# Nanobody changes against a bacterial SET domain methyltransferase

The target was a bacterial SET domain-containing protein-lysine N-methyltransferase, possibly one domain of a larger protein. Its binding site spanned helices, strands and loops, mixing hydrophobic patches with polar and charged side chains.

Target sequence: MLLVKTKIGLSKLHGIGLFADQFIPKGTKIWEFTPGIDLKFGESELVSMPETIRNFIKGYSYQNNKTKKYILCVDNARFFNHSDQANTEDAENGTSEGATISSVDINLGEELTWNYRLGDASWTERKFLQEL

Starting nanobody: QVQLVESGGGMVQPGGSLRLSCAASGFTFSFYDMSWVRRAPGKGPEWVSYILAFEDITLYADSVKGRFTISRDNAKNTLYLQMNSLKPEDTALYYCARVGPRTKNRDYWGQGTQVTVSS

Predicted starting complex, target first:
């Protein structure tokens, strides 16, 4: 779950974004997989579910590169947007399901971003509305 | 397949009102966050408003805040945009969108409905 104060809002990157609601010094733990709150699913579990539930979980989750589990954040962490120039990164000493730290100082009101290309095994290039 | 059909557009004078509707089919409407997006002539798309599936939260662009109201009726699979105090700069093609979060989902949108605000 999120360990810092955040707000959601309209993102310049895509849809809804996650924004800092405090100053966040470089190296701060921003998010950590919290057993009993955050959810994880194996591929076999998802295949056994009704299609509508499976599509929902896969749509809102990321796939951990190491464990290959699908991780569903129950809180607003599900609104992290992608950036190749992200201001957060995976913690080196994280749990098996991981943690996220700030890679720079993050000011109040800045969007929190994560590099899905590096952290999500299910990553595919997302098309944006500009294709309308 | 996912289908989104917008309606309720038209021509109005400045200060007028319109209510847009979006009929959704081909997916479980109540599971998905929904949005209104507009595209003015010669401009790129702009996110206008957003409504969450599971929380009583709505979001608005600053340019429409206080004038527009997004709502949904999950029993009718319908998204709405109430537009009040319309201005010439609100002239655009308005799309209903099912917004895909994260990397795996694509956004889906309909054909749009034209709103024209002119004297």

Numbering is sequential along each chain, not by an antibody scheme, and residues are the binder's unless marked as the target's. Structures and outcomes alike were computed, with no experiment to confirm them.

At the start, CDR1 lay against target I53 and F56, while CDR2 covered target L10, I16 and F79 and formed a salt bridge with target R78. CDR3 reached target H14, Y60, Y116 and R126, and the framework met target L129 and L132. Each mutant was made from, and compared with, the best design so far.

## F31L and D33Y

The CDR1 mutant F31L with D33Y scored below the starting design. F31 had rested against target I53 and F56, whereas the smaller leucine only grazed that helix. Y33 made more contact than the aspartate had, packing against target Y60 and F79 and hydrogen bonding to target Y60 and R78. Those gains may have been outweighed by lost packing and the lost bond between D107 and target H14.

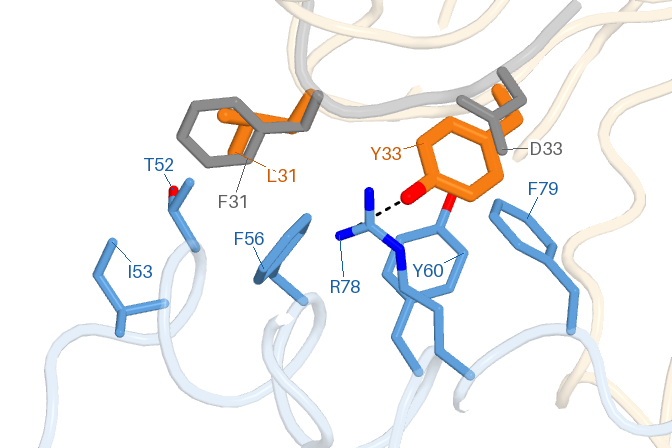
F31L and D33Y near target F56, Y60, R78 and F79, with old side chains gray, new ones orange and target residues blue. Each close-up shows one of several predicted models, with close polar atoms joined by dashes; the text follows the consensus of the predictions, so the two can differ.

## Y32S and F54Y

Pairing Y32S in CDR1 with F54Y in CDR2 also scored below the start. Y32 had no consistent target contact, and F54 had leaned on target F56. The mutant could not be placed reliably, so the effects of removing one ring and adding a hydroxyl to the other remained unclear.

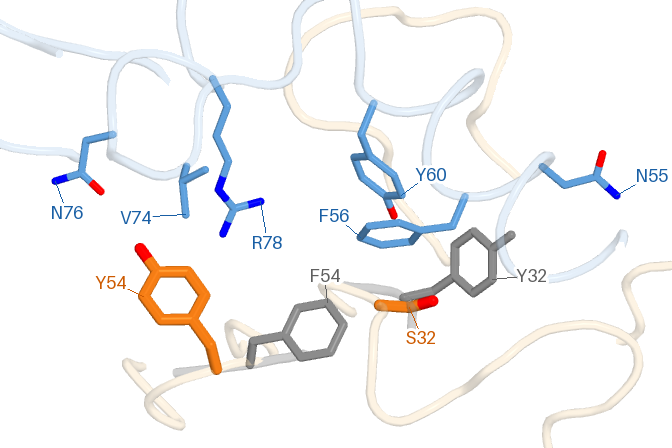
F54Y and Y32S with target N55, F56, Y60 and R78.

## F31Q, N105D and R106L

F31Q in CDR1, with N105D and R106L in CDR3, scored far below the start. Previously, the N105 backbone had bonded to target R126, which R106 only brushed. Polar glutamine may have been a poor substitute for a ring against target I53 and F56, but the predicted arrangement was too uncertain to tell.

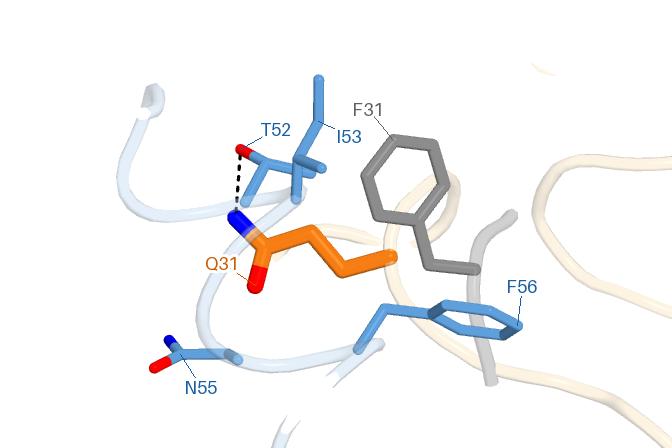
F31Q beside target T52, I53, N55 and F56.

## F31N and T103P

With F31N and T103P, the nanobody scored below the starting design. Asparagine removed the aromatic ring at 31, and proline constrained the CDR3 backbone where threonine had lightly touched target Y116, W123 and R126. No dependable pose emerged, and neither change could be blamed alone.

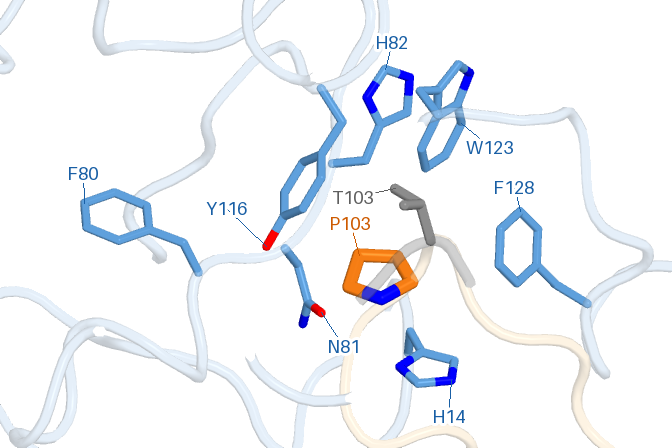
T103P with target H14, H82, Y116, W123 and F128.

## F31M and D33F

F31M plus D33F scored below the start, which remained the best design so far. Flexible methionine replaced the ring against target I53 and F56, and phenylalanine replaced an aspartate at the edge of target Y60 and F79. Although both were hydrophobic, the binder's placement became uncertain, leaving no contacts to explain the result.

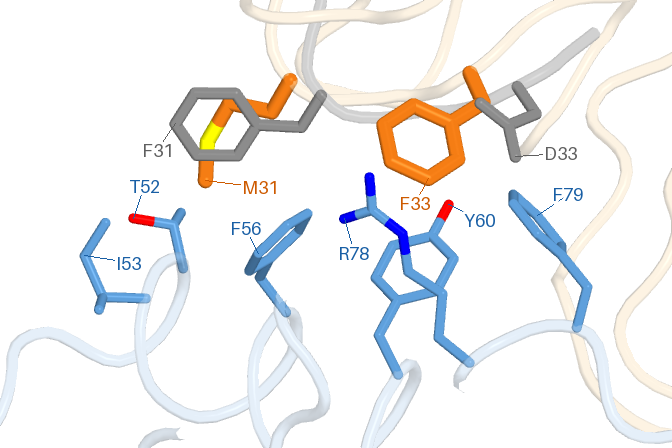
F31M and D33F near target I53, F56, Y60 and F79.

## G100F and K104P

The CDR3 changes G100F and K104P scored above the start, and both were carried forward. Glycine had only skimmed target H14 and R126, but F100 lay against target N55 and G59. Position 104 traded a hydrogen bond to target S122 for packing against target H14 and F128, and T103 gained a bond to target R126.

A helix glycine such as target G59 leaves room for a ring to approach, and proline can stiffen a loop. Either effect may have offset the loss of F31's contact with target I53 and of some framework packing against target L129.

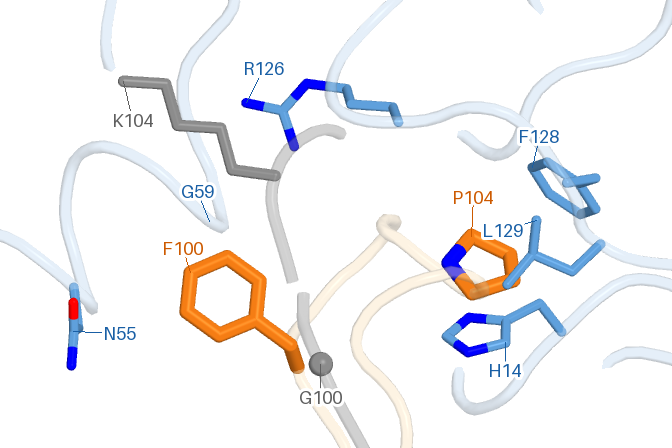
G100F and K104P with target H14, N55, G59 and F128, the old binder overlaid on the new pose.

## D56N, T103P and N105D

Together, D56N, T103P and N105D scored below the best design so far. CDR2 position 56 had no steady partner before or after. Proline met target W123 but gave up threonine's bond to target R126, while position 105 moved from target E125 and K127 to target T124 and R126. F100 also slipped off target N55, which may have contributed.

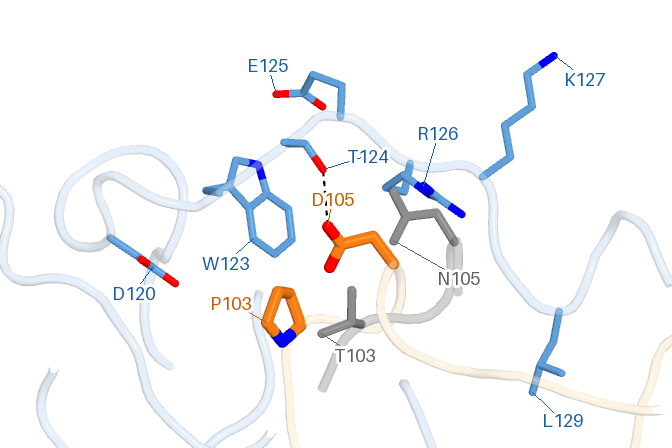
N105D and T103P among target W123, T124, E125, R126 and K127.

## Y50H, R102T and T103I

The mutant carrying Y50H, R102T and T103I scored below the best design so far. In CDR2, histidine kept only target I16 of the patch that tyrosine had covered. R102 had hydrogen bonded to target Y116 and the backbone of target Y60, S61 and F80, whereas the short threonine merely packed against target Y116. Isoleucine, lacking a hydroxyl, lost the bond to target R126. Any of these losses could have mattered.

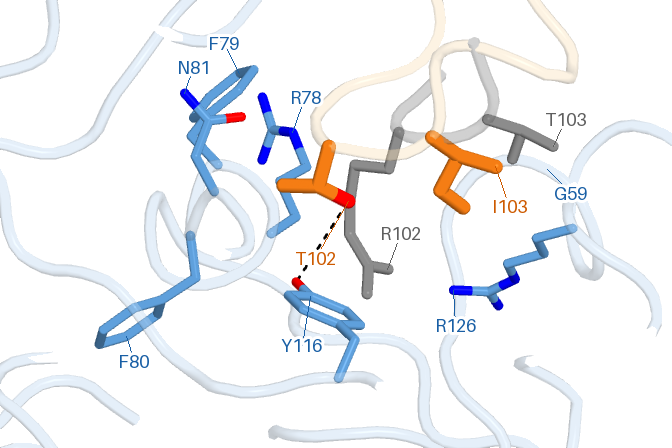
R102T and T103I with target G59, F80, Y116 and R126.

## R102F and P104L

Changing CDR3 by R102F and P104L gave a mutant that scored below the best design so far. Leucine preserved proline's contacts with target H14 and F128. F102 packed broadly, against target Y60, S61, Y62, R78 and Y116, but lost arginine's bonds to the target backbone. This suggested that packing could not replace polar bonds there, although losing proline's rigidity might also have hurt.

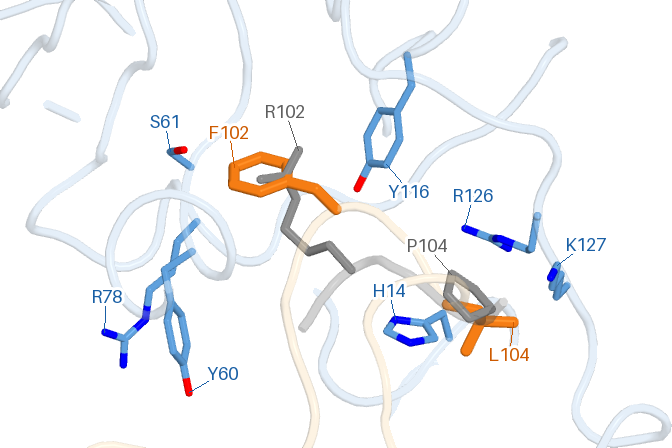
R102F and P104L near target H14, Y60, S61, R78 and Y116.

## V99N, N105Y and D107Y

V99N, N105Y and D107Y, all in CDR3, scored far below the best design so far. Position 99 lost its faint contact with target H14, and Y107 lost the aspartate's hydrogen bond and packing with that histidine. Y105 gave up a bond to the backbone of target E125 and scarcely reached target K127. The bulky rings apparently displaced useful polar contacts without finding replacements.

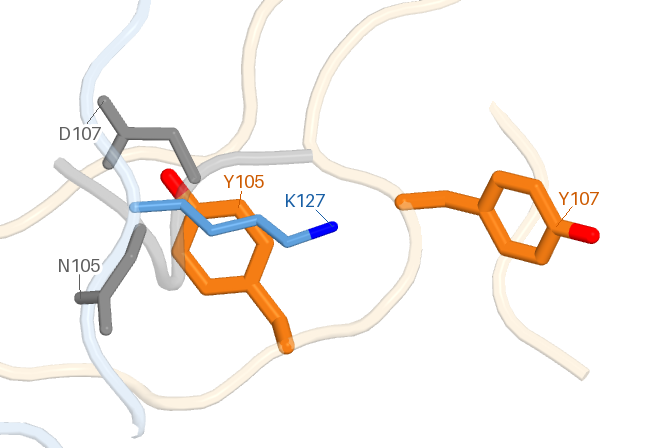
N105Y and D107Y with target K127, the old binder overlaid on the new pose.

## F31D, L52I and T103P

The combination of F31D, L52I and T103P scored above the best design so far and took its place. The pose shifted. F31 had by now been resting on target T52, and aspartate hydrogen bonded to both target T52 and N55, despite the like charge of target E51 nearby. In CDR2, I52 kept target I16 and added target F79.

P103 exchanged the bond to target R126 for packing against target H82, Y116 and W123, while P104 left target H14 and F128. T103P had also appeared in two lower-scoring mutants, so its value may have depended on its partners, or the gain may have come from them.

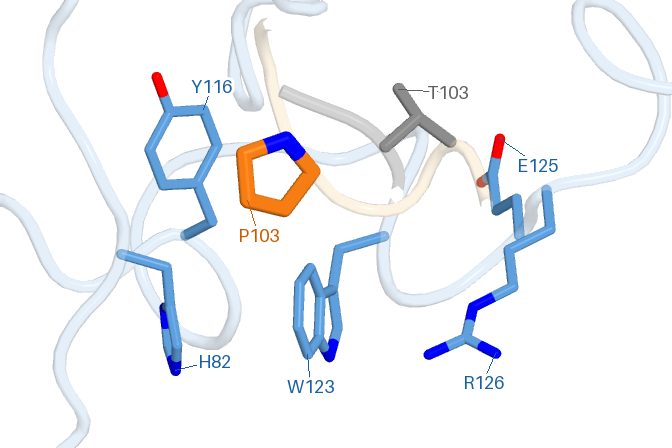
T103P with target H82, Y116, W123 and R126.

## V99T and D107E

Adding V99T and D107E in CDR3 scored above the best design so far, and both changes were kept. Threonine, like valine, hardly met target H14. Glutamate retained the hydrogen bond and packing with target H14 and, being one carbon longer, also reached target F128. That reach plausibly helped, as may the added contacts of F100 with target N55 and Y60 and of D33 with target Y60.

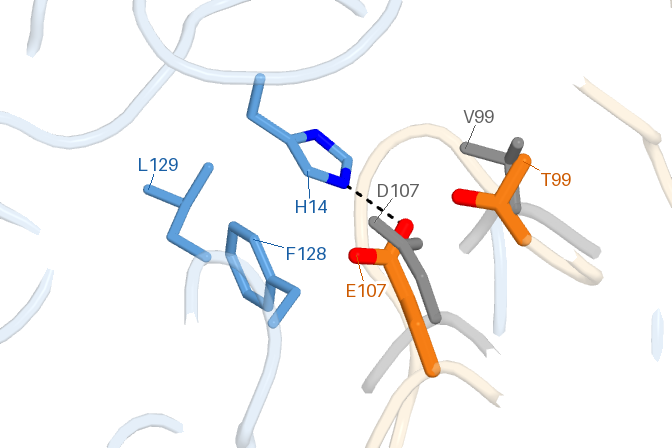
D107E and V99T beside target H14, F128 and L129.

## P103D and E107D

P103D with the reversal E107D scored far below the best design so far. In that design, P103 lay against target F128 and bonded through its backbone to target R126, but aspartate there only grazed target W123. D107 still held target H14 but fell short of target F128. Both positions thus let go of the same ring, a likely cost alongside F100's loss of target N55 and Y60.

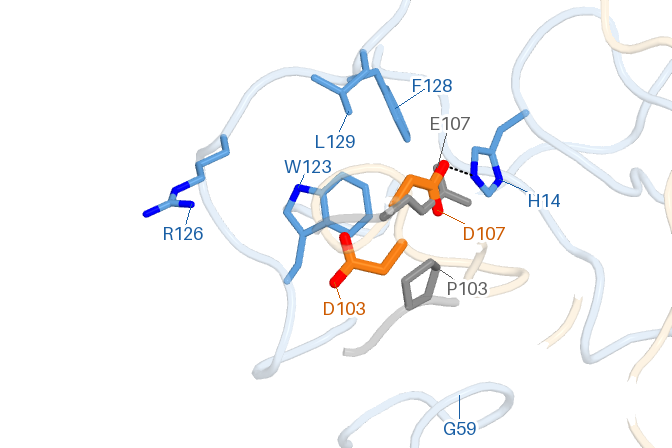
E107D and P103D with target H14, W123, R126 and F128.

## F100G and N105E

The reversal F100G, combined with N105E, scored below the best design so far. Removing the ring ended its packing against target N55, G59 and Y60, and glycine's backbone bond to target R126 apparently did not compensate. Position 105 made only glancing contacts in either form, so the missing ring seemed the likelier cause.

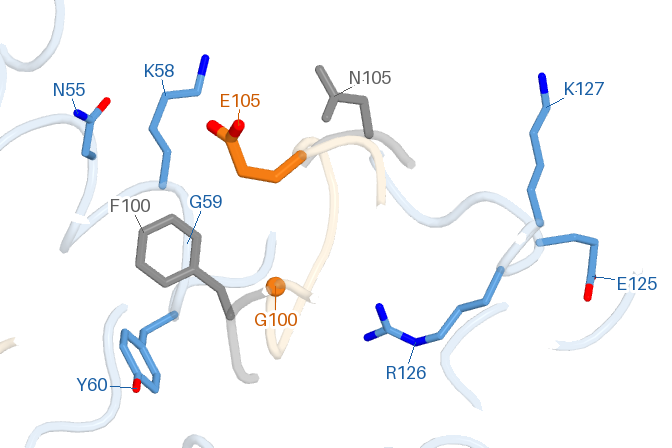
F100G and N105E near target N55, K58, G59, Y60 and R126.

## I52M, F54M and F100S

With I52M, F54M and F100S, the nanobody scored far below the best design so far. In CDR2, M52 kept target F79 but lost target I16, while M54 still met target T52 and F56. In CDR3, serine retained only target G59 of the ring's partners. Thinner hydrophobic packing in both loops probably contributed to the drop.

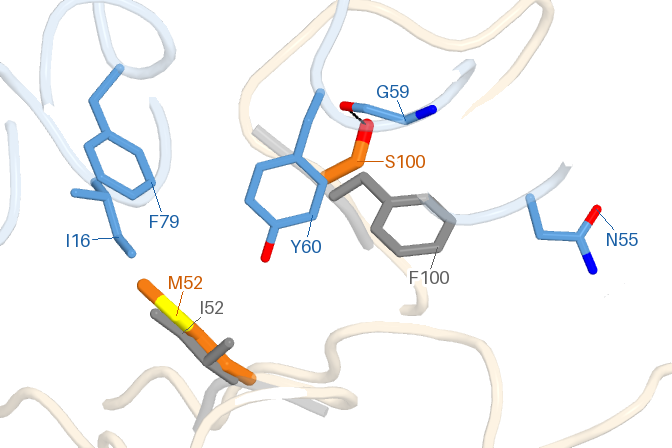
F100S and I52M with target I16, N55, G59, Y60 and F79.

## The final design: F31D, L52I, V99T, G100F, T103P, K104P and D107E

The best design overall carried these seven changes. It scored far above the start, and its interface was predicted with confidence.

Final nanobody: QVQLVESGGGMVQPGGSLRLSCAASGFTFSDYDMSWVRRAPGKGPEWVSYIIAFEDITLYADSVKGRFTISRDNAKNTLYLQMNSLKPEDTALYYCARTFPRPPNREYWGQGTQVTVSS

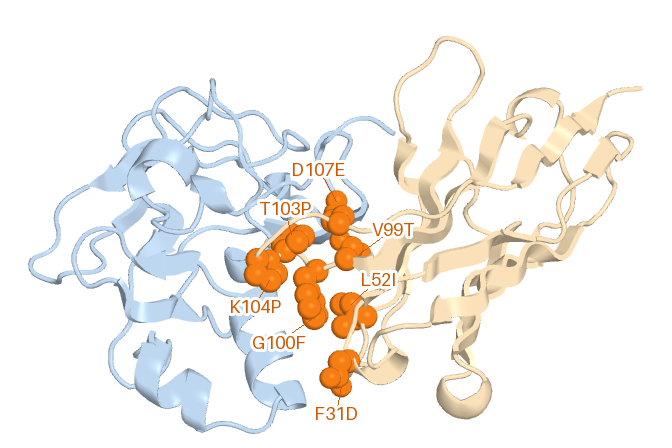
The final complex, with the target pale blue, the binder pale orange and side chains that differ from the start as orange spheres.

## What the predictions favored

Because changes always came in groups, preferences at single positions remained inferences. In CDR3, the predictions favored an aromatic ring at 100 against target N55, G59 and Y60, and arginine at 102 to bond with the target backbone and target Y116. They also favored an acid at 107 long enough to span target H14 and F128. P101 covered target Y60 and F79, and prolines at 103 and 104 suited the final loop, although P104 ended without a notable target contact.

In CDR2, the favored design placed aromatic or branched hydrophobic side chains at 50, 52, 54 and 59 over target L10, I16, F56 and F79, with E55 pairing with target R78. In CDR1, aspartates at 31 and 33 bonded to target T52, N55 and Y60. Framework W47 met target H14 and G15, and Y95 and W109 met target L132.

The predictions disfavored combinations that shrank position 100, replaced R102, put aspartate at 103 or methionines at 52 and 54, or placed bulky rings at 33, 105 and 107.